Designing a nanobody against RecX

An arginine stood out at this site on the regulatory protein RecX from Gammaproteobacteria: a positive charge on a helix, close beside a hydrophobic leucine and valine. We followed a nanobody directed at that surface through a series of mutations. No affinity was ever measured, so every structure and outcome here was a prediction.

The target sequence: MRELAAAGWQSDERFAGAFAASKTERGYGPLRIIAELKECGIDAETIAVSIRTGDPCWEERMLQARVRHFGTRVPADRKERARQARYLVNRGFIPERVRRALDTDD

The starting nanobody: QVKLEESGGGLVQAGGSLRLSCAASERTSSTALTAWFRQAPGAEREFVAVIFALSGKTYYADSVKGRFTISRDNAKVTVYLQMNNLKREDTAVYFCAVEVLEYSSTGGRIRSYWGQGTQVTVSS

Predicted structure:
């Protein structure tokens, strides 16, 4: 019985991992991926194994999404910061981390 | 704070090669990316290449793709730009830049630091 339950959980974990990897490569953030996995019926425990929002790789992935869409420039003013933040939050990156990353000392 | 020192520039014939180096202080553990830019006389500074600190993922401007390679040493303190098959239009001052991602109670998230630049001149 344990092997059948483990195999079922392992199947969901494999799906969630492949889904997350695909969405990450397309520039989506963890909050959007989590929401979409929930819509697919994946339970919270399996999602938590597949998406660790505290992993520092998400901040680099956010910067990669920024560079891919806006280039390598740090935003020069508040209007551009808001524009970049809006895009990244809409992609599913964590709003507090987006805000902190884009806040410059100008 | 972060100090950058570029080297490897100079005069080279078209078709030749140069390797640029960008040495950063050991205090760059919060560096998120290192990039090369260039600026030709009378032109705007333009992006050349970038390498990301955690993944090592790279991106290139279309004008240099296939000819230039950005890389780093194992200690991740020096970033290189290998420039092959150089053309006259590659003549520019080349700048190393880093983006540092820092979190603190006072703010300050992304900071950019720039080197002084190194001249690359490609002759016919």
């Amino acid at each position: 019985m344990r092997e059948l339950a483990a195999a079922g959980w392992q199947s969901d974990e494999r799906f969630a991992g492949a889904f997350a990897a695909s969405k990450t490569e397309r520039g989506y953030g963890p909050l959007r991926i989590i929401a979409e996995l929930k819509e697919c019926g994946i339970d919270a425990e399996t999602i938590a194994v597949s998406i660790r929002t505290g992993d520092p790789c998400w901040e680099e992935r956010m910067l990669q999404a920024r560079v891919r869409h806006f280039g390598t420039r740090v935003p020069a003013d508040r209007k551009e910061r808001a524009r970049q933040a809006r895009y990244l939050v809409n992609r599913g990156f964590i709003p507090e981390r987006v805000r902190r990353a884009l806040d410059t000392d100008d | 704070q972060v100090k950058l020192e570029e080297s490897g520039g100079g005069l080279v014939q078209a078709g030749g090669s140069l390797r640029l180096s960008c040495a950063a202080s050991e205090r760059t553990s919060s560096t998120a990316l290192t990039a090369w830019f260039r600026q030709a006389p009378g032109a705007e500074r333009e992006f050349v290449a970038v390498i990301f600190a955690l993944s090592g993922k790279t991106y290139y401007a279309d004008s240099v793709k296939g000819r230039f390679t950005i890389s780093r040493d194992n200690a991740k303190v020096t970033v290189y730009l290998q420039m092959n098959n150089l053309k006259r239009e590659d003549t520019a001052v080349y700048f190393c830049a880093v983006e540092v991602l820092e979190y603190s109670s006072t703010g300050g998230r992304i900071r950019s630091y720039w080197g002084q630049g190194t001249q690359v001149t490609v002759s016919s």

Residues were numbered sequentially along each chain, without an antibody numbering scheme. The arginine, target Arg66, began in a salt bridge with Glu99 in the nanobody's third binding loop, CDR3. From the same loop, Leu101 and Ile110 rested against target Leu63 and Ala101. In CDR2, Phe52 lay along a target helix, Leu54 and Ser55 hydrogen-bonded to target Glu60, and Lys57 paired with target Glu25. The nanobody's framework brought Phe37 and Phe47 against target Thr72.

Each design was made from the best one so far, called the template, and compared with it. The starting nanobody was the first template.

Design 1. The mutation I110W, in CDR3, was predicted to make the nanobody bind worse. Ile110 had nestled against target Leu63, Val74 and Ala101, sharing a backbone hydrogen bond with that alanine. The variant could not be placed reliably, so its contacts were unknown, but tryptophan's double ring may have been too bulky. The template stayed.

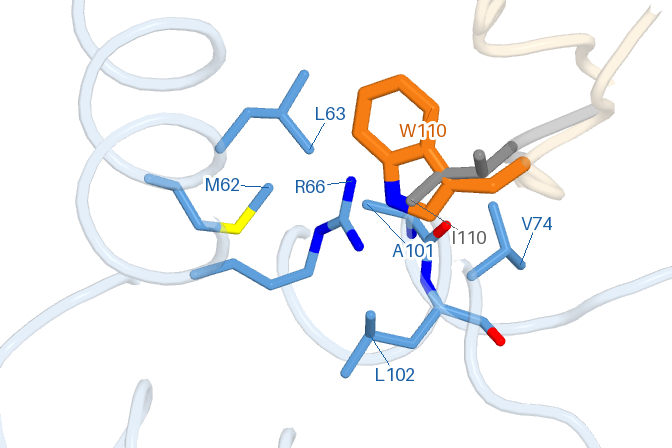
I110W laid onto the template's pose, with the old side chain gray, the new one orange, and target residues including Leu63, Val74 and Ala101 blue. Each close-up shows one of several predicted models, with close polar atoms joined by dashes; some don't hold up in repeat predictions, and the text doesn't count them.

Design 2. Carrying S55P in CDR2 and Y103F in CDR3, the nanobody was expected to attach less firmly. Ser55 had hydrogen-bonded to target Glu60 and Gln64, and binder Tyr103 to target Glu59. Both mutations removed a hydroxyl, and proline also lacked a backbone NH. Either loss might have mattered, but no dependable complex emerged, and neither mutation was kept.

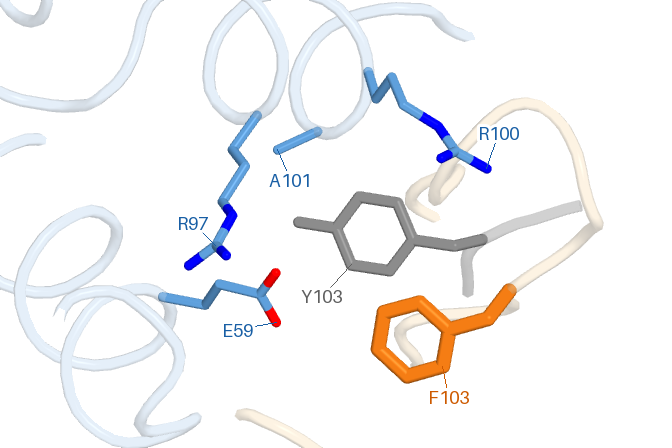
Y103F overlaid on the template's pose, with target Glu59, Arg97, Arg100 and Ala101.

Design 3. The variant with F52L in CDR2 and G108L in CDR3 bound worse in the prediction and was dropped. Phe52 had covered target Glu60, Leu63, Gln64 and Val67, whereas binder Gly108 only grazed target Asp103. With the new arrangement uncertain, the cost could have come from losing the broad ring, the flexible glycine, or both.

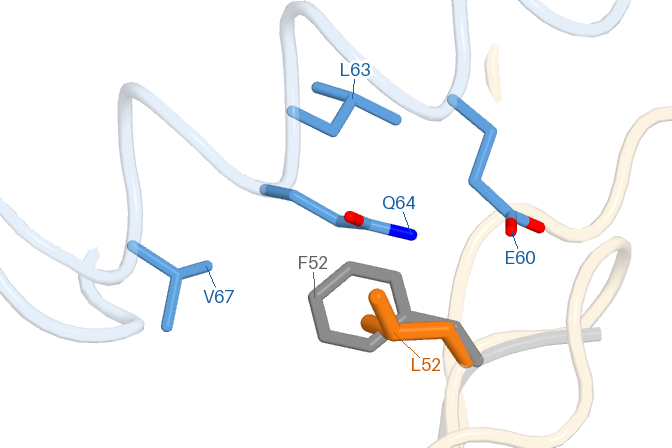
F52L overlaid on the template's pose, with target Glu60, Leu63, Gln64 and Val67.

Design 4. With R109Y set against the template, the predicted binding advantage went to the template. Arg109, in CDR3, had leaned on target Asp103, though without a salt bridge. Where the tyrosine sat remained unresolved; perhaps a rigid ring was awkward in this stretch of loop.

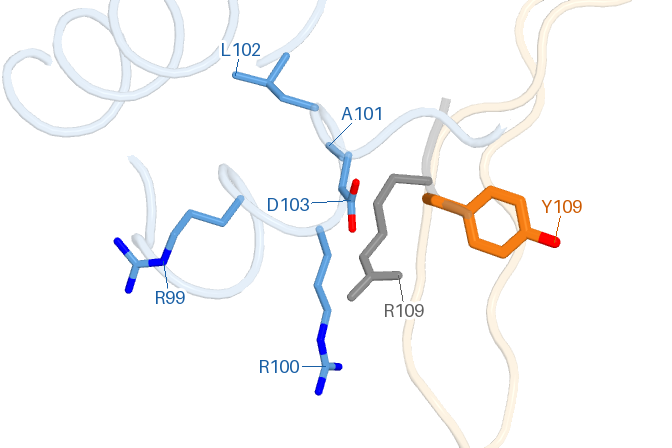
R109Y with the target segment from Arg99 to Asp103.

Design 5. Together, the CDR3 mutations E99Q and T106S made the computed binding far better, and this became the template. Glu99's salt bridge to target Arg66 and contact with target Val74 gave way to hydrogen bonds from Gln99 to that arginine and the backbone of target Thr72. An amide, able to donate as well as accept, plausibly suited these partners better than a carboxylate. Binder position 106 had no lasting target contact before or after, although its contribution was not isolated. Elsewhere, binder Gly108 gained a backbone hydrogen bond with target Arg100, while binder Ile110 let go of target Ala101.

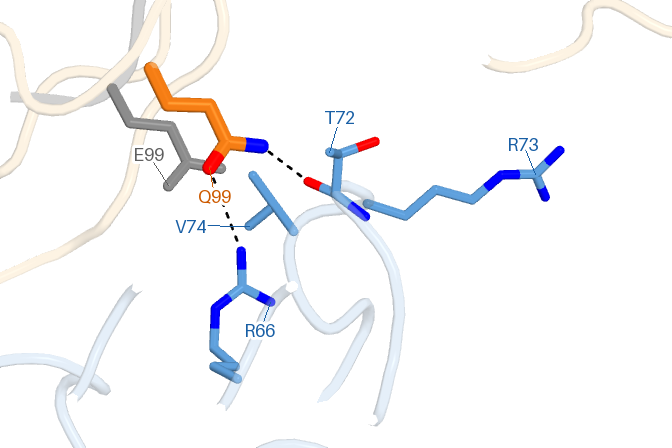
E99Q with target Arg66, Thr72, Arg73 and Val74.

Design 6. With L54A and S55R in CDR2, the nanobody was predicted to hold on far less firmly, and the template stood. Ala54 kept the backbone hydrogen bond to target Glu60 but lost leucine's packing there. Arg55 gave up serine's bonds to target Glu60 and Gln64 and came close to target Arg61. Contacts also shifted around CDR3, and binder Phe47 left target Thr72. Trading hydrogen bonds for repulsion between positive charges was a likely cost, though the smaller alanine could have contributed.

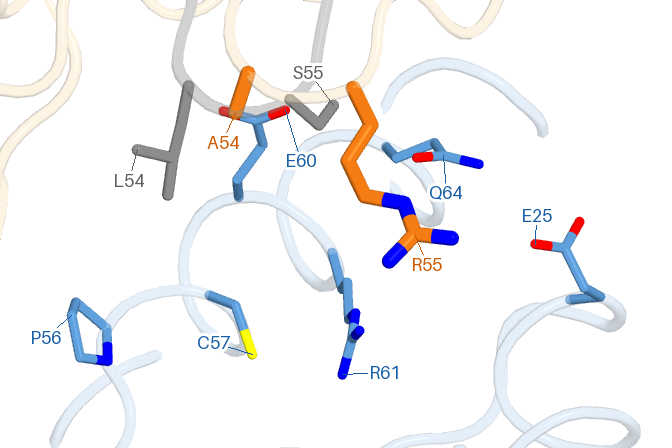
S55R and L54A with target residues including Glu60, Arg61 and Gln64.

Design 7. The R109G variant was expected to bind better, and it took over as template. By now this CDR3 arginine only brushed target Arg100, Ala101 and Asp103, and glycine did the same. The differences lay elsewhere: binder Ile110 settled against target Leu63 and Ala101 and recovered its backbone bond to the latter. Hydrogen bonds were lost from binder Gln99 to target Arg66 and from binder Gly108 to target Arg100. Glycine may have given the loop a freedom to seat its neighbour that neither arginine nor tyrosine offered.

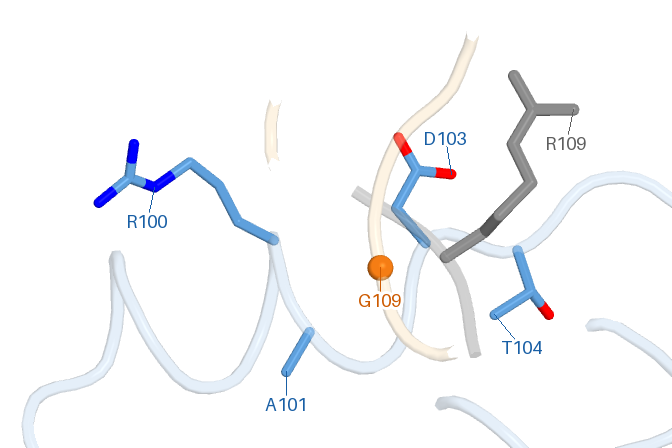
R109G with target Arg100, Ala101, Asp103 and Thr104.

Design 8. Between the template and a design with A32F in CDR1 and I110D in CDR3, predicted binding favored the template by far. Ala32 had sat at the fringe of target Glu60 and Leu63, while binder Ile110 fitted among target Leu63, Arg66, Val74 and Ala101. No trustworthy placement was found. A charge in that largely hydrophobic patch could have been costly, as could crowding by the new ring.

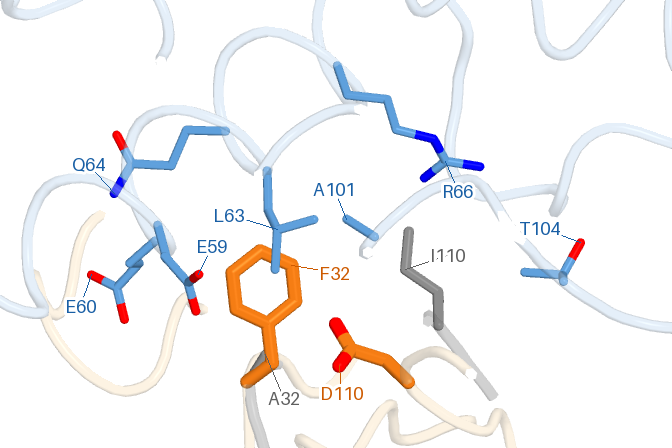
I110D and A32F overlaid on the template's pose, with target residues including Glu60, Leu63, Arg66 and Ala101.

Design 9. The CDR3 pair Q99N and Y103D made the modelled binding far worse and was discarded. Gln99 had reached the backbone of target Thr72, and binder Tyr103 had hydrogen-bonded to target Glu59 while lying against target Arg100 and Ala101. The new contacts could not be established. Asparagine may have fallen short, and aspartate may have been repelled by the target's glutamate.

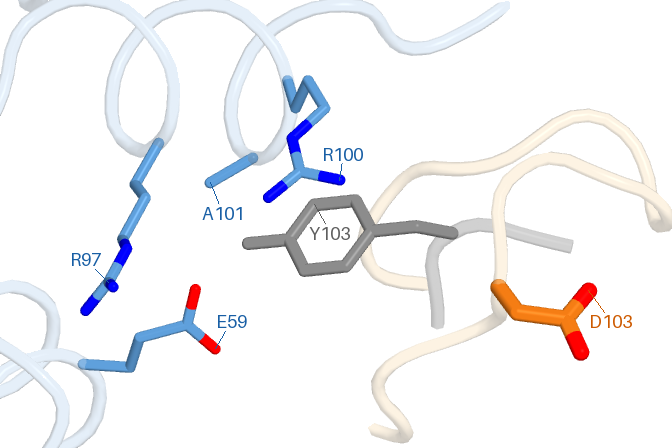
Y103D overlaid on the template's pose, with target Glu59, Arg97, Arg100 and Ala101.

Design 10. Carrying G108N, the nanobody was predicted to attach about as firmly as before, so the template kept its glycine. Both residues merely skimmed target Arg100, Asp103 and Thr104. This CDR3 position apparently had room for a small polar side chain but offered it no steady partner.

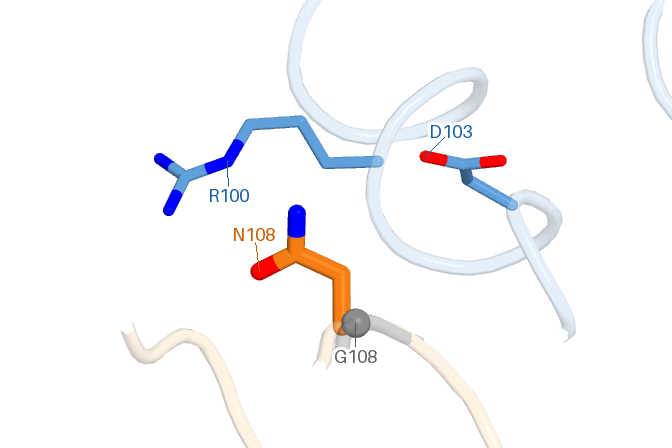
G108N with target Arg100 and Asp103.

Design 11. The variant with I110L and S112D, both in CDR3, was computed to bind better and became the template. Leu110 retained isoleucine's packing against target Leu63 and Arg66 and the backbone bond to target Ala101, but no longer pressed against that alanine or target Val74. Binder Asp112 hydrogen-bonded to the valine's backbone, where serine had hardly made contact. Binder Gln99 also regained its bond to target Arg66, while binder Leu101 left target Leu63. The added hydrogen bonding may have outweighed the lost packing, but neither mutation could be credited alone.

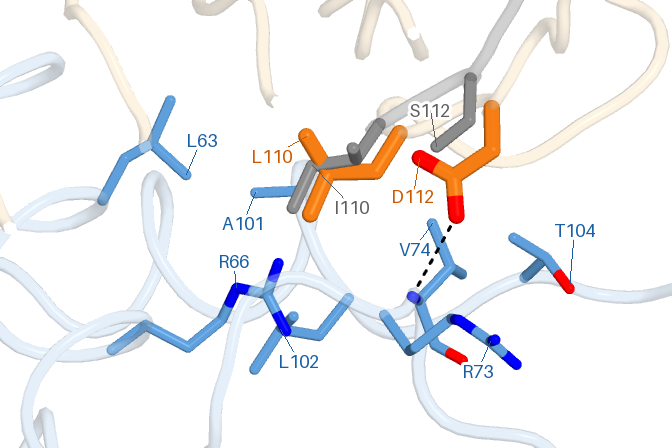
I110L and S112D with target residues including Leu63, Arg66, Val74 and Ala101.

Design 12. For F52L alone against the template, the template held a large advantage in predicted binding. The CDR2 ring had spanned target Glu60, Leu63, Gln64 and Val67, and without it the nanobody found no convincing position. This time the loss belonged to a single mutation. Leucine was still hydrophobic, which suggested that the helix needed phenylalanine's size and flat face.

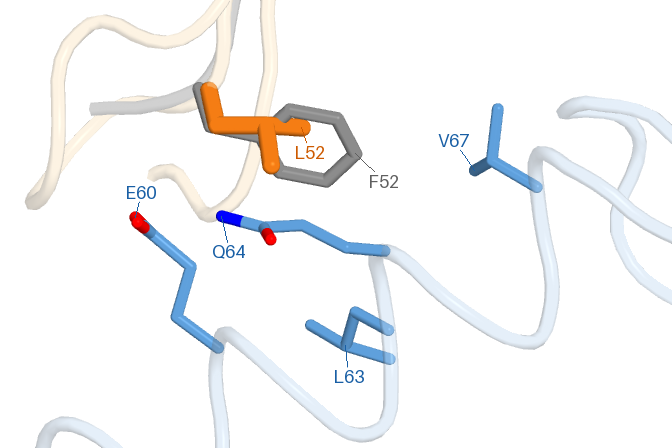
F52L laid onto the template's pose beside target Glu60, Leu63, Gln64 and Val67.

Design 13. F52Q was predicted to make the nanobody bind far worse, and the template kept Phe52. In principle, glutamine could have hydrogen-bonded to target Glu60 or Gln64, but no reliable structure supported that. A flexible polar chain was presumably a poor cover for target Leu63 and Val67.

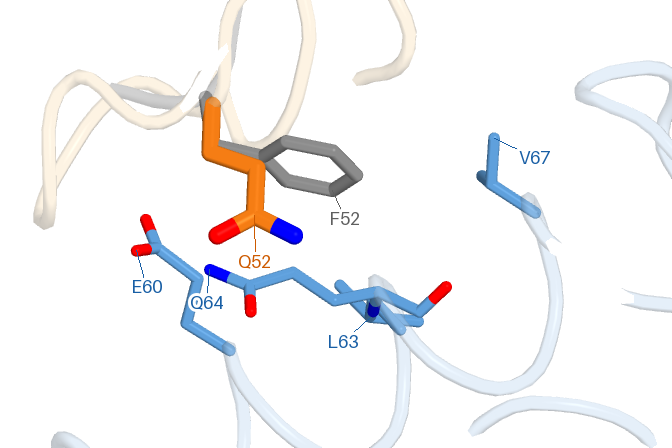
F52Q laid onto the template's pose beside target Glu60, Leu63, Gln64 and Val67.

Design 14. With L101G and R111G in CDR3, the expected attachment was far weaker, and neither was carried forward. Leu101 had rested against target Glu59 and Ala101, while binder Arg111 scarcely reached target Val74. The variant's orientation was uncertain. Removing both side chains may have left a gap at the interface or made the loop too floppy.

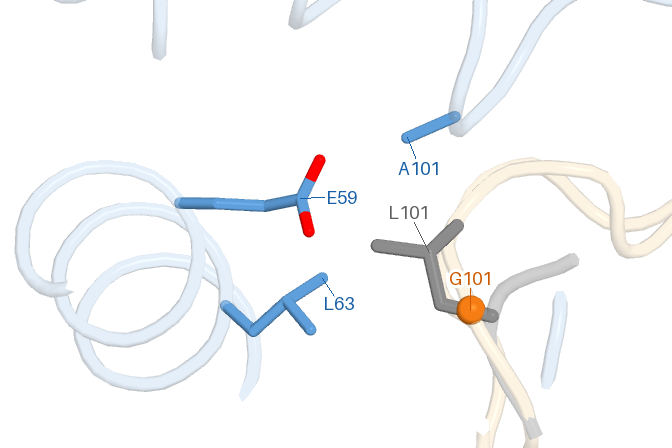
L101G overlaid on the template's pose, with target Glu59, Leu63 and Ala101.

Design 15. The variant with L54Y in CDR2 and L110N in CDR3 bound far worse in the prediction and was set aside. Leu54 had lain against target Cys57, and binder Leu110 against target Leu63 and Arg66. No clear binding arrangement survived. Asparagine was close to leucine in size but polar, a plausible mismatch, although the larger tyrosine could also have interfered.

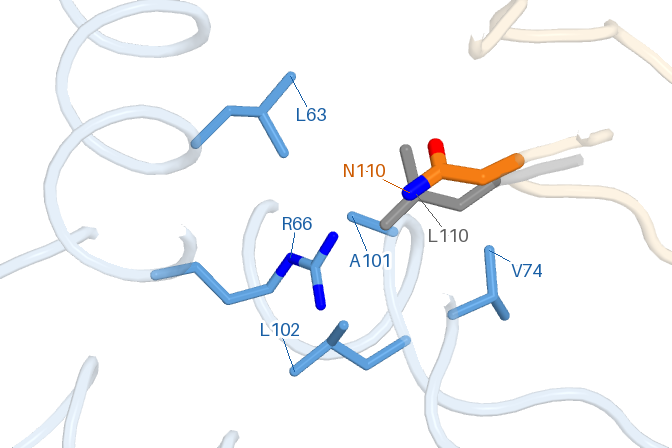
L110N overlaid on the template's pose, with target residues including Leu63, Arg66 and Ala101.

Design 16. When F52L and G109R were weighed against the template, computed binding favored the template by a wide margin. Gly109 had only light contact with target Arg100, Ala101 and Thr104, and the restored arginine could not be located reliably. Losing binder Phe52's ring from the target helix had been enough for a large drop before, so the arginine's effect could not be separated.

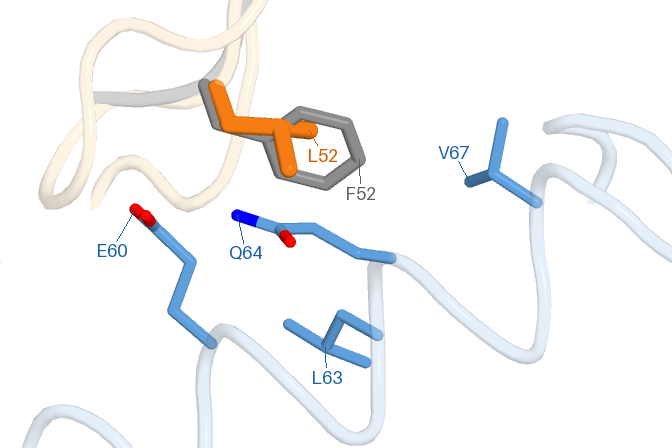
F52L superimposed on the template's pose, with target Glu60, Leu63, Gln64 and Val67.

Design 17. F52L with D112A made the predicted binding far worse, leaving the template unchanged. The nanobody lost both its CDR2 ring and the CDR3 aspartate that had bonded to the backbone of target Val74, and its placement became doubtful. Since F52L was so costly alone, this said little about the aspartate.

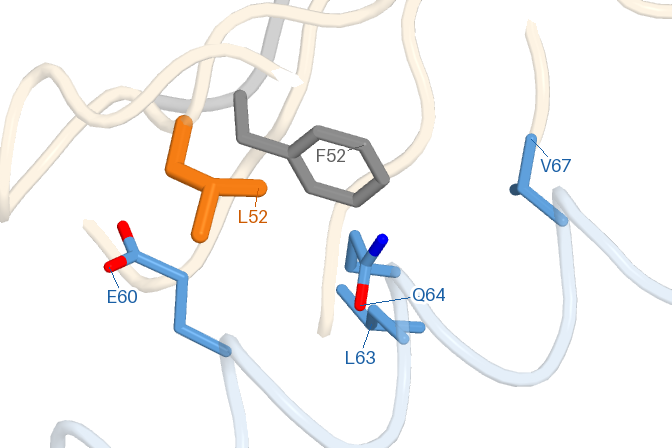
F52L with target Glu60, Leu63, Gln64 and Val67.

Design 18. Carrying F52I and L54W in CDR2, the nanobody was expected to attach far less firmly, and both were dropped. A branched side chain replaced the ring over target Leu63 and Val67, and a bulky indole replaced the leucine beside target Cys57. The resulting contacts were unresolved, but an aromatic residue further along the loop apparently did not stand in for Phe52.

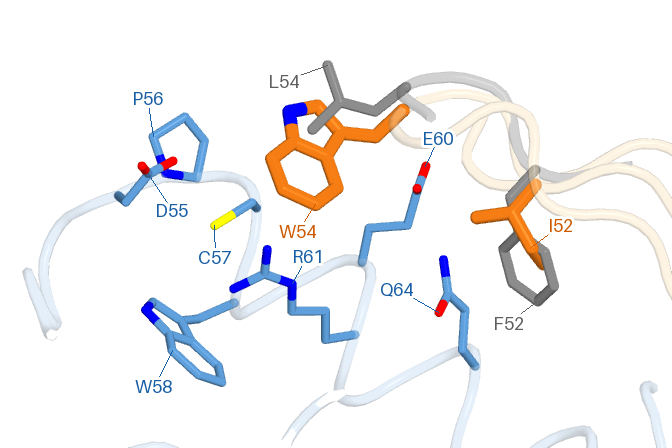
L54W and F52I overlaid on the template's pose, with target residues including Cys57, Glu60 and Gln64.

Design 19. The V50F variant was modelled as binding far worse and was not kept. Val50, in CDR2, had only grazed target Val67, whereas phenylalanine pressed against target Val67 and Thr72. However, binder Phe52 lost its own contact with that valine, binder Ala53 its backbone bond to target Glu60, and binder Lys57 its packing against target Gln64. The added ring seemed to act as a wedge, disturbing the rest of the loop.

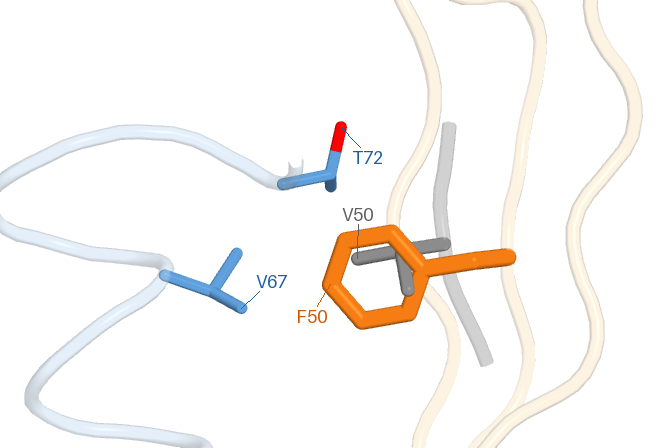
V50F with target Val67 and Thr72.

The best overall was design 11, which carried E99Q, T106S, R109G, I110L and S112D. It was predicted to bind far better than the starting nanobody, and its interface was modelled with confidence.

Its sequence: QVKLEESGGGLVQAGGSLRLSCAASERTSSTALTAWFRQAPGAEREFVAVIFALSGKTYYADSVKGRFTISRDNAKVTVYLQMNNLKREDTAVYFCAVQVLEYSSSGGGLRDYWGQGTQVTVSS

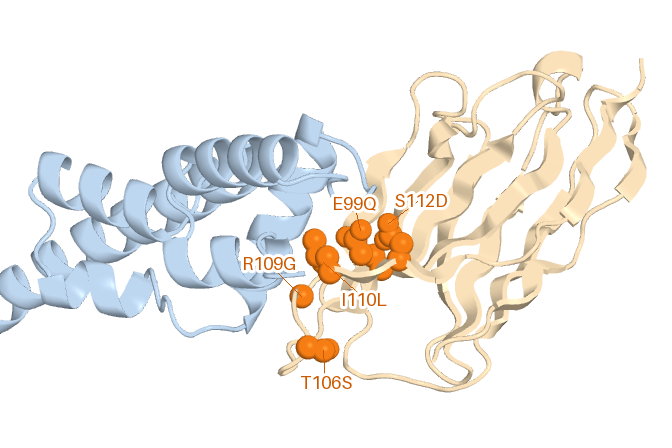
The whole final complex, with the target pale blue, the nanobody pale orange, and side chains that differ from the start as orange spheres.

So what did RecX want from a binder? Most clearly, the predictions favored phenylalanine at binder position 52, spread across target Glu60, Leu63, Gln64 and Val67. Around it, the preferred CDR2 had a compact Val50, Leu54 against target Cys57, a small, polar Ser55 bonding to target Glu60 and Gln64, and a positive Lys57 facing target Glu25.

In CDR3, they favored leucine or isoleucine at 110, beside target Leu63 and Arg66, with a flexible glycine at 109. The nanobody's Leu101 and Tyr103 supplied further packing. Its Gln99 and Asp112 hydrogen-bonded to the backbone of the target loop at Thr72 and Val74, though each arrived with a companion mutation.

The predictions argued against replacing binder Phe52 and against aromatic bulk at binder positions 50, 109 and 110. Less certainly, because these came in pairs, they also disfavored a polar residue at 110, arginine or proline at 55, and shortened side chains at 99, 101 and 103.